# A nanobody at the helical face of a Pseudomonas DUF7693 protein

The target, a DUF7693 domain-containing protein from Pseudomonas (possibly just one domain of it): MPTLLSREVYQQLRDAAMGVRTLQLVQQHQLDGQRWVDIDGWQLLLDFEGDRLHHCEHCRHPDGREGSLDTWQRYGTNPVSLLSTWEMAQIEQLLRQKPTGACVTQPA

The starting binder, a nanobody: QVQLVESGGGSVQAGGSLRLSCAASGRTSSLRFMAWFRQAPGKERENVAVIYFDDGILYYAESVKGRFTISRDNAKNTVYLQMNSLKPEDTAVYYCAAISIDSRREHYGGGIDYWGQGTQVTVSS

Computed backbone of the complex, before any changes:
Amino acid sequence: MPTLLSREVYQQLRDAAMGVRTLQLVQQHQLDGQRWVDIDGWQLLLDFEGDRLHHCEHCRHPDGREGSLDTWQRYGTNPVSLLSTWEMAQIEQLLRQKPTGACVTQPA
Amino acid sequence: QVQLVESGGGSVQAGGSLRLSCAASGRTSSLRFMAWFRQAPGKERENVAVIYFDDGILYYAESVKGRFTISRDNAKNTVYLQMNSLKPEDTAVYYCAAISIDSRREHYGGGIDYWGQGTQVTVSS
Repeated sequence: MPTLLSREVYQQLRDAAMGVRTLQLVQQHQLDGQRWVDIDGWQLLLDFEGDRLHHCEHCRHPDGREGSLDTWQRYGTNPVSLLSTWEMAQIEQLLRQKPTGACVTQPA
Repeated sequence: QVQLVESGGGSVQAGGSLRLSCAASGRTSSLRFMAWFRQAPGKERENVAVIYFDDGILYYAESVKGRFTISRDNAKNTVYLQMNSLKPEDTAVYYCAAISIDSRREHYGGGIDYWGQGTQVTVSS
């Protein structure tokens, strides 16, 4: 099964930034600066410096395909590096507006 | 540097239509997307529609989906917003916006690179 490409993950993040896919904070404080995020069933480990999105460490697609920072850096570019500053800011804003992590159920 | 000029705003009764145009000039070959935003009195400016230049994918706010259409002519320097079935809640100043291909976060910025001056759309009952 092929690994997730950086631009596939970028597209998922872009769709979330544009509001056509639902972004949910799943877990925070597991590691300093890292947050698990769900975007329509995709699980992303996003790394932050403060409230600023820095990179994507890992992503798992619902079909089982995965990608990680090590793979993307070897053969291309980190998915977050493909986002414009506005797209990154939209994601950061969405995460600031969500209730805190594991205690929150997704509205239907 | 890119300059954006909107046109086509005006007054219309509910149920009517308007078509907005945004002409881009300057270094337009470096744009990633163009978009329409709107701001009603006392509300925050909101994204209405986006067209990406590399793949042509379109995005719409839920409140306008099915009623508004963003499009771009073959020259790639003008985008349009066709607004059908207008409602009083669509009353706002509509702004054209654009983002360049090469954006960096060296200064922790997150804004739109270019804005037009805005065009008023008023929808009366």

The site was mostly helical. One stretch of the target presented Gln11, Arg14, Asp15 and Met18, which faced the binder's CDR2. Another, running from Val80 to Ala89 and including Trp86, faced mainly CDR1 and CDR3. Residues are numbered sequentially along each chain, without an antibody numbering scheme.

All structures and binding outcomes here were computed, not measured. Each variant was built on the running best and compared with it.

## The CDR2 edge and Arg14

The substitution p.Asp55Asn brought a large predicted regression from the starting design. The binder's Asp55 had formed a salt bridge with target Arg14, and with asparagine there the complex could no longer be modelled reliably. Asparagine keeps nearly the same shape but is neutral, which suggested that the charge mattered.

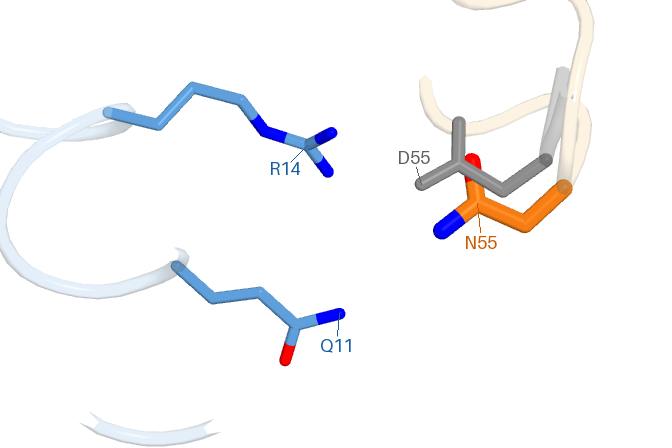
Binder p.Asp55Asn near target Gln11 and Arg14, with the old side chain gray, the new one orange and target residues blue. Dashes in these pictures mark polar contacts in a single prediction; the text goes by what most predictions agree on, which may be fewer bonds.

What p.Asp55Thr produced was much weaker predicted binding. Threonine can make hydrogen bonds, but it cannot offer target Arg14 an opposite charge, and again no dependable complex emerged. Polarity alone seemed insufficient, and Asp55 stayed.

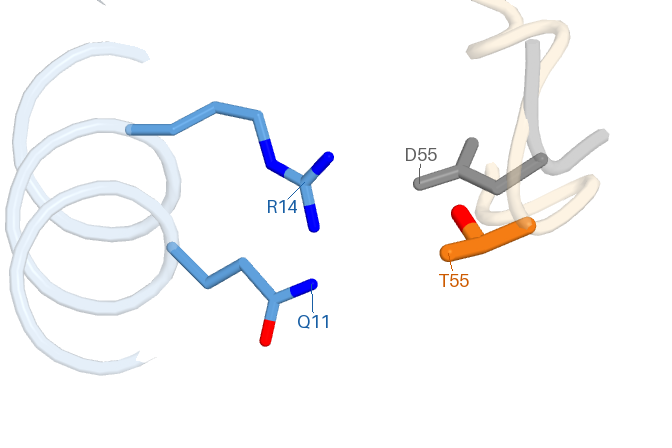
Binder p.Asp55Thr beside target Gln11 and Arg14.

The variant p.Arg32Ser + p.Ile57Asp was predicted to grip the target far less firmly. In CDR1, Arg32 had hydrogen-bonded to the backbone of target Leu82 and rested against Ser84, while Ile57 in CDR2 only grazed target Gln11 and Arg14. Serine may have been too short, or another acid near Asp55 unwelcome. The variant's placement was too uncertain to say, and neither change was kept.

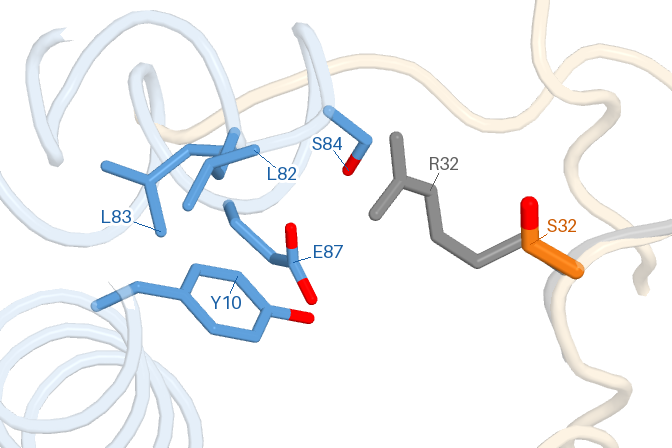
Binder p.Arg32Ser overlaid on the earlier pose, near target Leu82, Ser84 and Glu87.

## Around Trp86 and Glu87

For p.Phe33Glu + p.Arg105Lys, the computed consequence was a large loss, and the pair was dropped. Phe33 in CDR1 had lain against target Trp86. Arg105 in CDR3 had touched target Arg52, Thr85 and Met88 and formed a salt bridge with Glu92. Glutamate is a poor partner for an indole ring, and lysine lacks arginine's broad, flat tip, so either could explain why no clear binding arrangement remained.

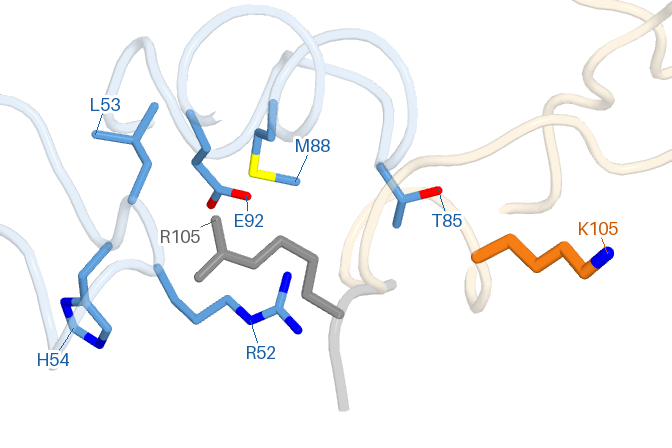
Binder p.Arg105Lys overlaid on the earlier pose, among target Arg52, Thr85, Met88 and Glu92.

The outcome of p.Tyr52Ile + p.Gly111Met was a steep loss of predicted binding, with no trustworthy complex. The binder's Tyr52, in CDR2, had nestled against target Arg14, Met18 and Glu87 and hydrogen-bonded to Glu87. Isoleucine has neither its ring nor its hydroxyl. That was a plausible cause, though methionine also added bulk in CDR3 where Gly111 had skimmed target Thr85 and Trp86. Both were discarded.

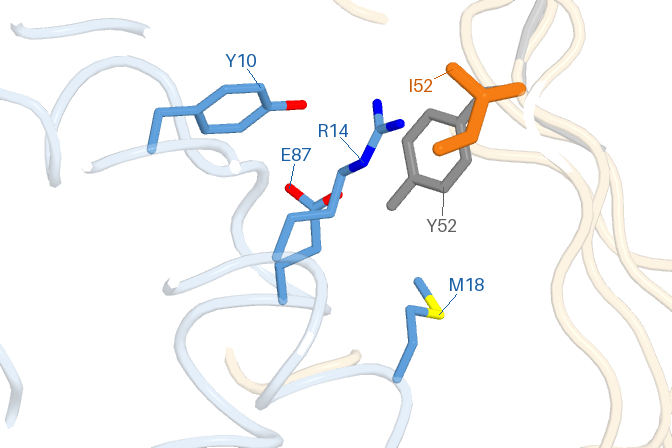
Binder p.Tyr52Ile overlaid on the earlier pose, with target Arg14, Met18 and Glu87.

The pair p.Arg105Leu + p.Ile112Trp marked a large predicted regression and was set aside. Leucine could not reproduce Arg105's salt bridge to target Glu92, and tryptophan may have been too big for the spot where CDR3's Ile112 met target Trp86. The model did not settle on a position for the binder, so both explanations remained open.

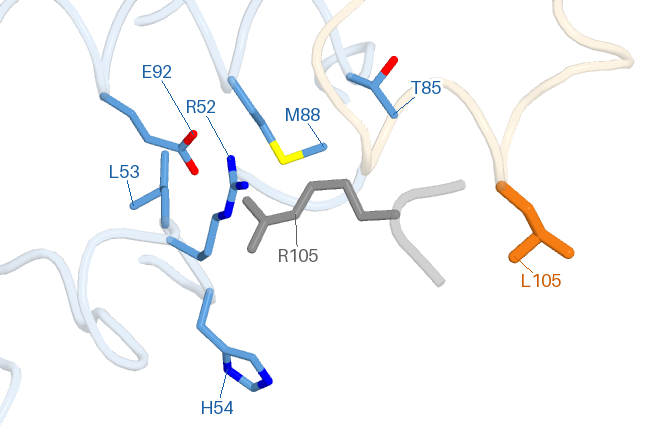
Binder p.Arg105Leu overlaid on the earlier pose, near target Arg52, Thr85, Met88 and Glu92.

With p.Ile99Met came tighter predicted binding, and this variant became the running best. Ile99, near the start of CDR3, had touched target Trp86. Methionine kept that contact and also reached Ser84, while the backbone of binder Ser103 gained a hydrogen bond to target Thr85. A longer, unbranched, still nonpolar side chain probably followed this surface more closely.

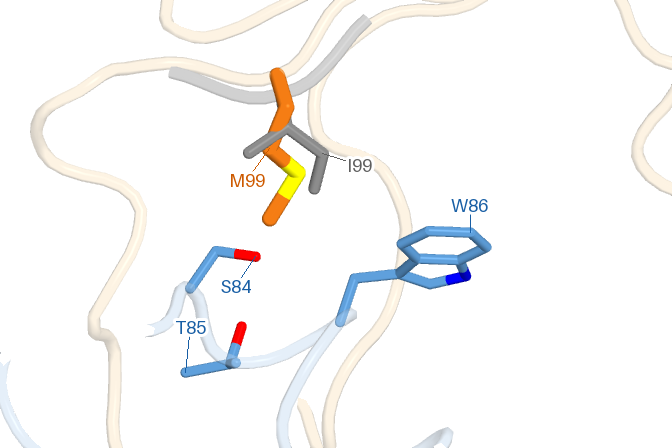
Binder p.Ile99Met against target Ser84, Thr85 and Trp86.

The variant p.Tyr52Phe + p.Arg105Thr was expected to hold the target much less firmly than the new running best, and it was not retained. Phenylalanine preserved the ring of the binder's Tyr52 but removed the hydroxyl that bonded to target Glu87, and no convincing complex formed. Arg105 had no consistent target contact in the running best, so suspicion fell on the hydroxyl, although threonine could have reshaped CDR3.

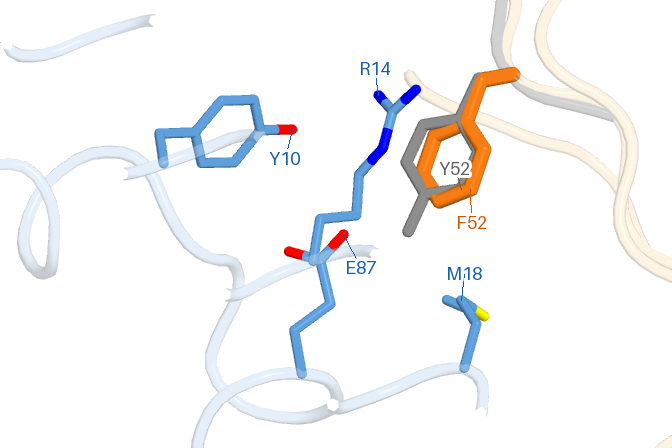
Binder p.Tyr52Phe overlaid on the earlier pose, with target Tyr10, Arg14, Met18 and Glu87.

## CDR1 and CDR2 between Tyr10 and Glu87

For p.Asp55Tyr + p.Ile57Gln, the predicted effect on complex formation was a large loss. Gln57 made hydrogen bonds to target Gln11 and Arg14, which isoleucine had only brushed. But Tyr55 gave up the salt bridge to Arg14 and merely grazed Gln11. Binder Tyr59 also stopped leaning on Arg14, and Ser103 lost its bond to target Thr85. Neutral hydrogen bonds apparently could not replace the charge pair, in keeping with the earlier results at position 55. Neither substitution went forward.

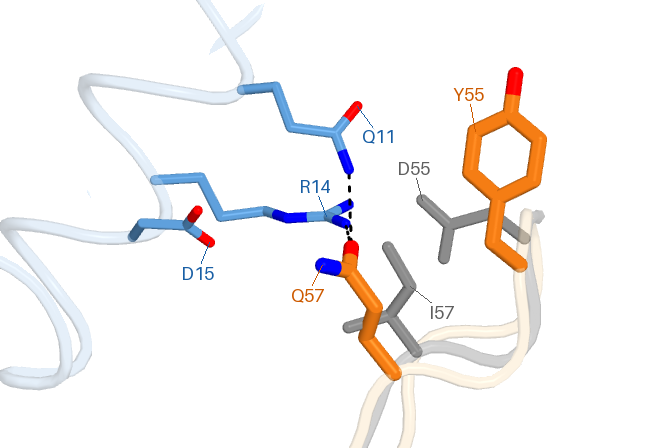
Binder p.Asp55Tyr + p.Ile57Gln facing target Gln11, Arg14 and Asp15.

The outcome of p.Arg32Tyr + p.Leu58Ile was a predicted gain in binding, and both were carried forward. Arg32 had been contacting target Leu82 and Ser84 and, in this background, forming a salt bridge with Glu87. Tyr32 instead hydrogen-bonded to target Tyr10 and Glu87 and lay against Ser84 and Glu87, linking the two stretches of the site.

Binder Arg104 took up a hydrogen bond to the backbone of target Leu82 and settled against Leu82 and Leu83. Meanwhile, binder Tyr52 lost contact with Met18, and Ser103 its bond to Thr85. Position 58 in CDR2 had no lasting target contact either way, making tyrosine the likelier contributor, though it was never tested alone.

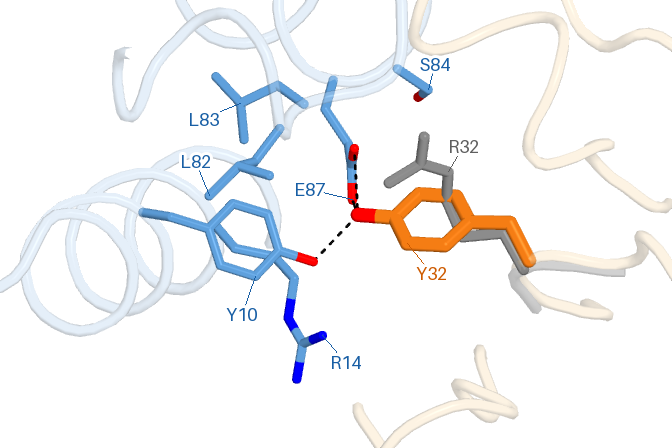
Binder p.Arg32Tyr among target Tyr10, Leu82, Ser84 and Glu87.

## CDR3 along Thr85 and Ala89, and the neighboring loops

The pair p.Gly110Thr + p.Gly111Trp was a large predicted step back from the running best and was dropped. Both CDR3 glycines had skimmed target Thr85 and Trp86, with Gly110 also near Ala89. After their replacement, the binder could not be placed with confidence. Glycine permits backbone turns that other residues resist, so a branched side chain beside a bulky one may have distorted the loop.

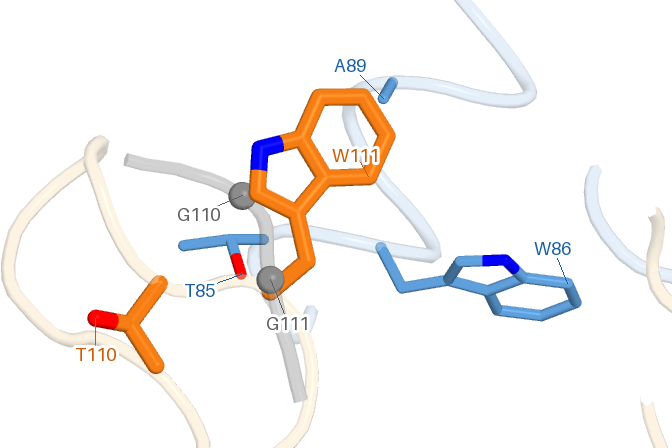
Binder p.Gly110Thr + p.Gly111Trp beside target Thr85, Trp86 and Ala89.

What p.Tyr59His + p.Met99Gln produced was far weaker computed binding. Tyr59 in CDR2 had hydrogen-bonded to target Gln11, Arg14 and Asp15 and spread across Arg14, Asp15, Met18 and Val20. Histidine is shorter, while glutamine put a polar amide where Met99 had met target Trp86. With no reliable structure, the two effects could not be separated, and both original residues stayed.

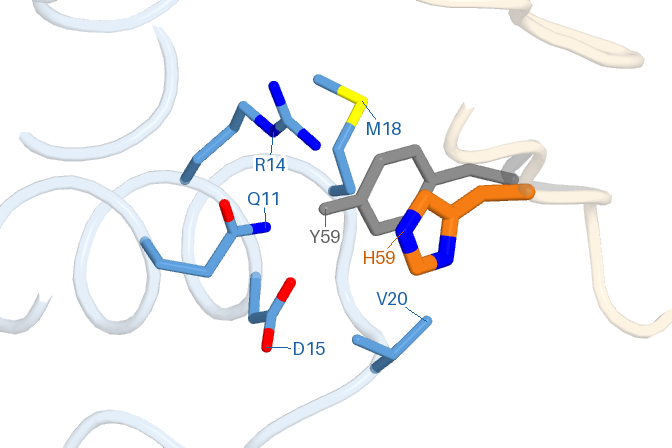
Binder p.Tyr59His overlaid on the earlier pose, with target Gln11, Arg14, Asp15, Met18 and Val20.

The variant p.Ile101Lys + p.Gly111Glu was predicted to grip more firmly and became the running best. The contacts did not explain why. Position 101 in CDR3 made no sustained target contact before or after, Glu111 skimmed target Thr85 and Trp86 just as glycine had, and binder Arg104 lost contact with target Leu83. The new charges may have influenced the loop's shape, but neither could be credited individually.

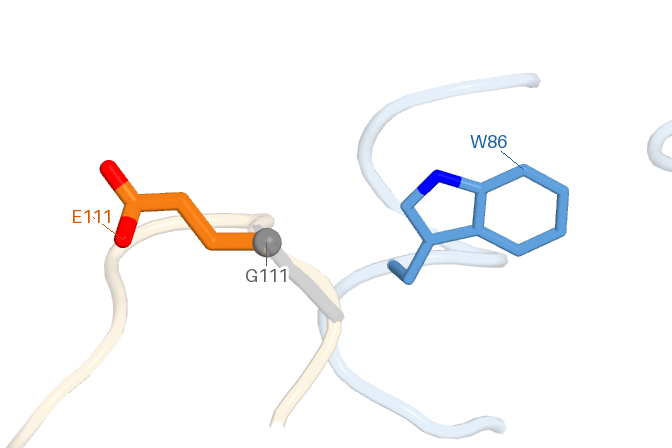
Binder p.Gly111Glu next to target Trp86.

For p.Tyr32His + p.Val50Glu, the modelled consequence was a large loss, and the complex became too uncertain to interpret. Histidine may have been unable to span target Tyr10 and Glu87 as Tyr32 did. Glutamate placed a charge where Val50, in CDR2, had rested on the nonpolar side chain of target Met18. Either could have been costly, and neither was kept.

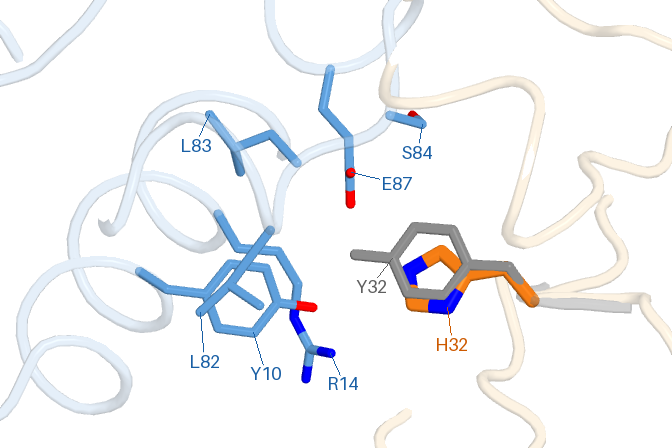
Binder p.Tyr32His overlaid on the earlier pose, near target Tyr10, Ser84 and Glu87.

The outcome of p.Gly110Phe was a loss of predicted binding. The new ring settled on target Ala89, which glycine had only brushed, and the backbone of binder Gly109 gained a hydrogen bond to target Thr85. Those additions did not account for the result. Giving up glycine's backbone freedom may have cost more than they returned.

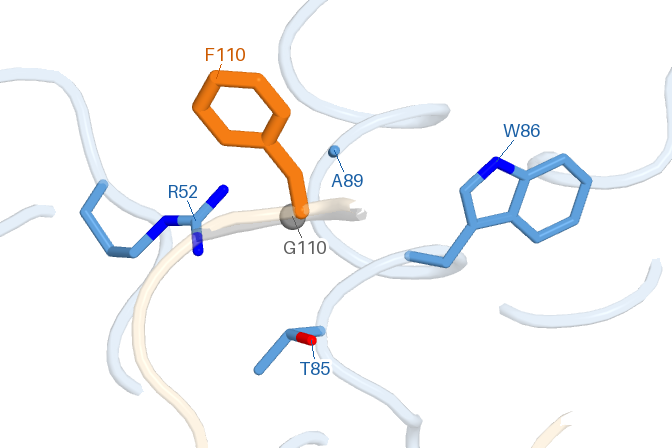
Binder p.Gly110Phe with target Arg52, Thr85, Trp86 and Ala89.

The substitution p.Gly110Tyr was also a predicted regression. Tyrosine hydrogen-bonded to target Arg52 and lay against Arg52, Thr85 and Ala89, so once more a fuller interface did not mean a better result. Every variant replacing Gly110 had now fared worse, consistent with a loop that preferred glycine there, and Gly110 stayed.

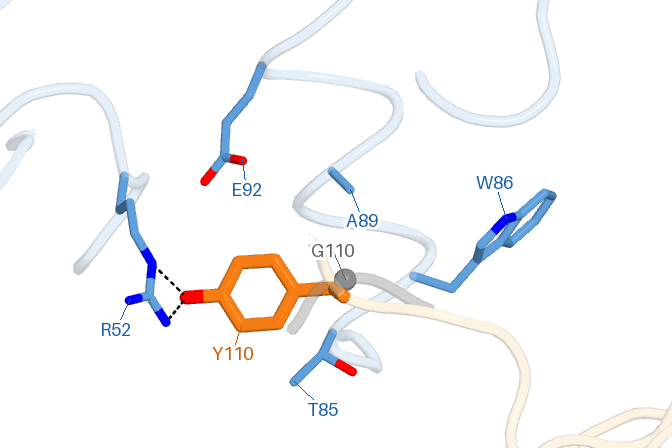
Binder p.Gly110Tyr among target Arg52, Thr85, Ala89 and Glu92.

## The nonpolar patches at Val20 and Trp86

With p.Tyr59Val + p.Arg104Ser, predicted binding was essentially unaltered, and the running best stood. The binder did shift on the target. Val59 lacked tyrosine's hydrogen bonds and touched target Asp15, Val20 and Arg21. Where Arg104 had by now only grazed target Thr85, Ser104 made hydrogen bonds involving the backbone with Ser84, Thr85 and Trp86.

Binder Phe33 moved from target Trp86 to Met18, and framework Asn47 bonded to the backbone of Met18 and touched Val20. Binder Tyr32 lost its contacts with Tyr10 and Ser84. The new arrangement seemed to compensate for what it gave up, so this did not show that Tyr59 was dispensable in the original one.

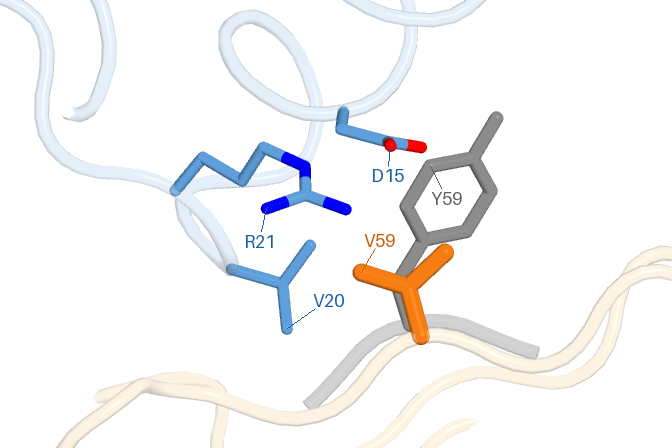
Binder p.Tyr59Val near target Asp15, Val20 and Arg21, with the earlier binder overlaid on the new pose.

The variant p.Phe33Val + p.Ile112Gly was predicted to grip far less firmly and was discarded. Phe33 and Ile112 had both pressed against target Trp86. Shrinking them together probably left much of its ring uncovered, and no well-defined complex remained.

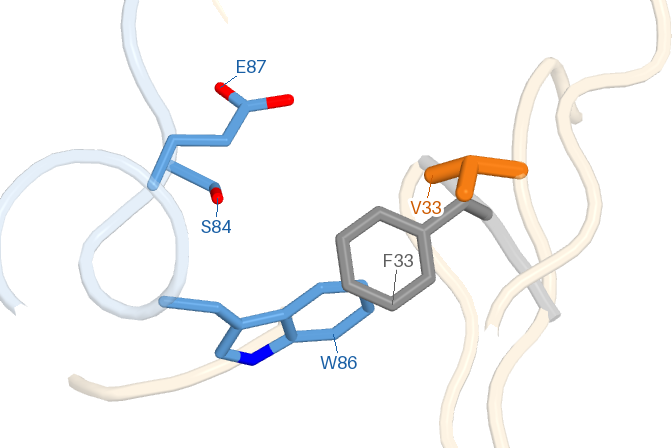
Binder p.Phe33Val near target Ser84, Trp86 and Glu87.

## The whole interface

The best design carried p.Arg32Tyr + p.Leu58Ile + p.Ile99Met + p.Ile101Lys + p.Gly111Glu. It was predicted to bind far better than the start, with a confidently modelled interface.

Its sequence: QVQLVESGGGSVQAGGSLRLSCAASGRTSSLYFMAWFRQAPGKERENVAVIYFDDGIIYYAESVKGRFTISRDNAKNTVYLQMNSLKPEDTAVYYCAAMSKDSRREHYGGEIDYWGQGTQVTVSS

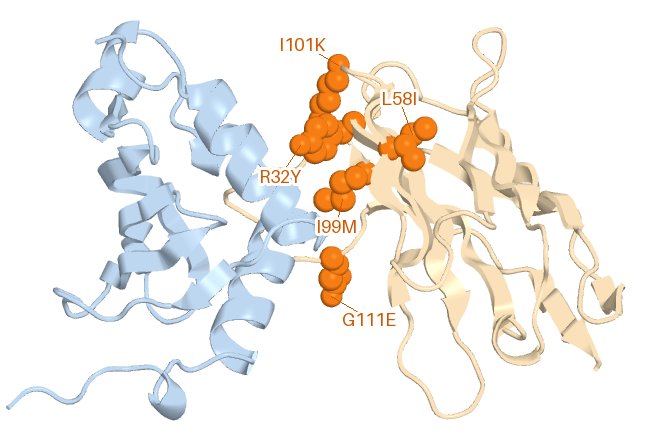
The whole final complex, with the target pale blue, the binder pale orange and side chains that differ from the start as orange spheres.

The predictions favored negative charge opposite the target's arginines. Binder Asp54 and Asp55 both formed salt bridges with target Arg7 and Arg14 in the final model, and neutral replacements for Asp55 fared poorly. They also favored binder tyrosines, which combine a ring with a hydroxyl: Tyr32 bridging target Tyr10 and Glu87, Tyr52 bonding to Glu87, and Tyr59 covering the stretch from Gln11 to Val20. Tyr59 was replaced without predicted loss only alongside Ser104, in a shifted pose.

The target's nonpolar patches appeared to want nonpolar partners, with binder Phe33, framework Phe37 and Ile112 on Trp86, and Val50 on Met18. Methionine was favored over isoleucine at binder position 99, where it ended up against target Ser84. Binder Arg105 finished bonded to the backbone of target Val80 and Leu83, but its partners varied between models, so its role was less certain.

The predictions argued against removing the charge at binder position 55 or replacing Gly110, even when a larger residue added contacts. On the weaker evidence of paired substitutions, they also disfavored losing Tyr52's hydroxyl, putting a charge against target Met18, and shrinking or charging the side chains that covered Trp86.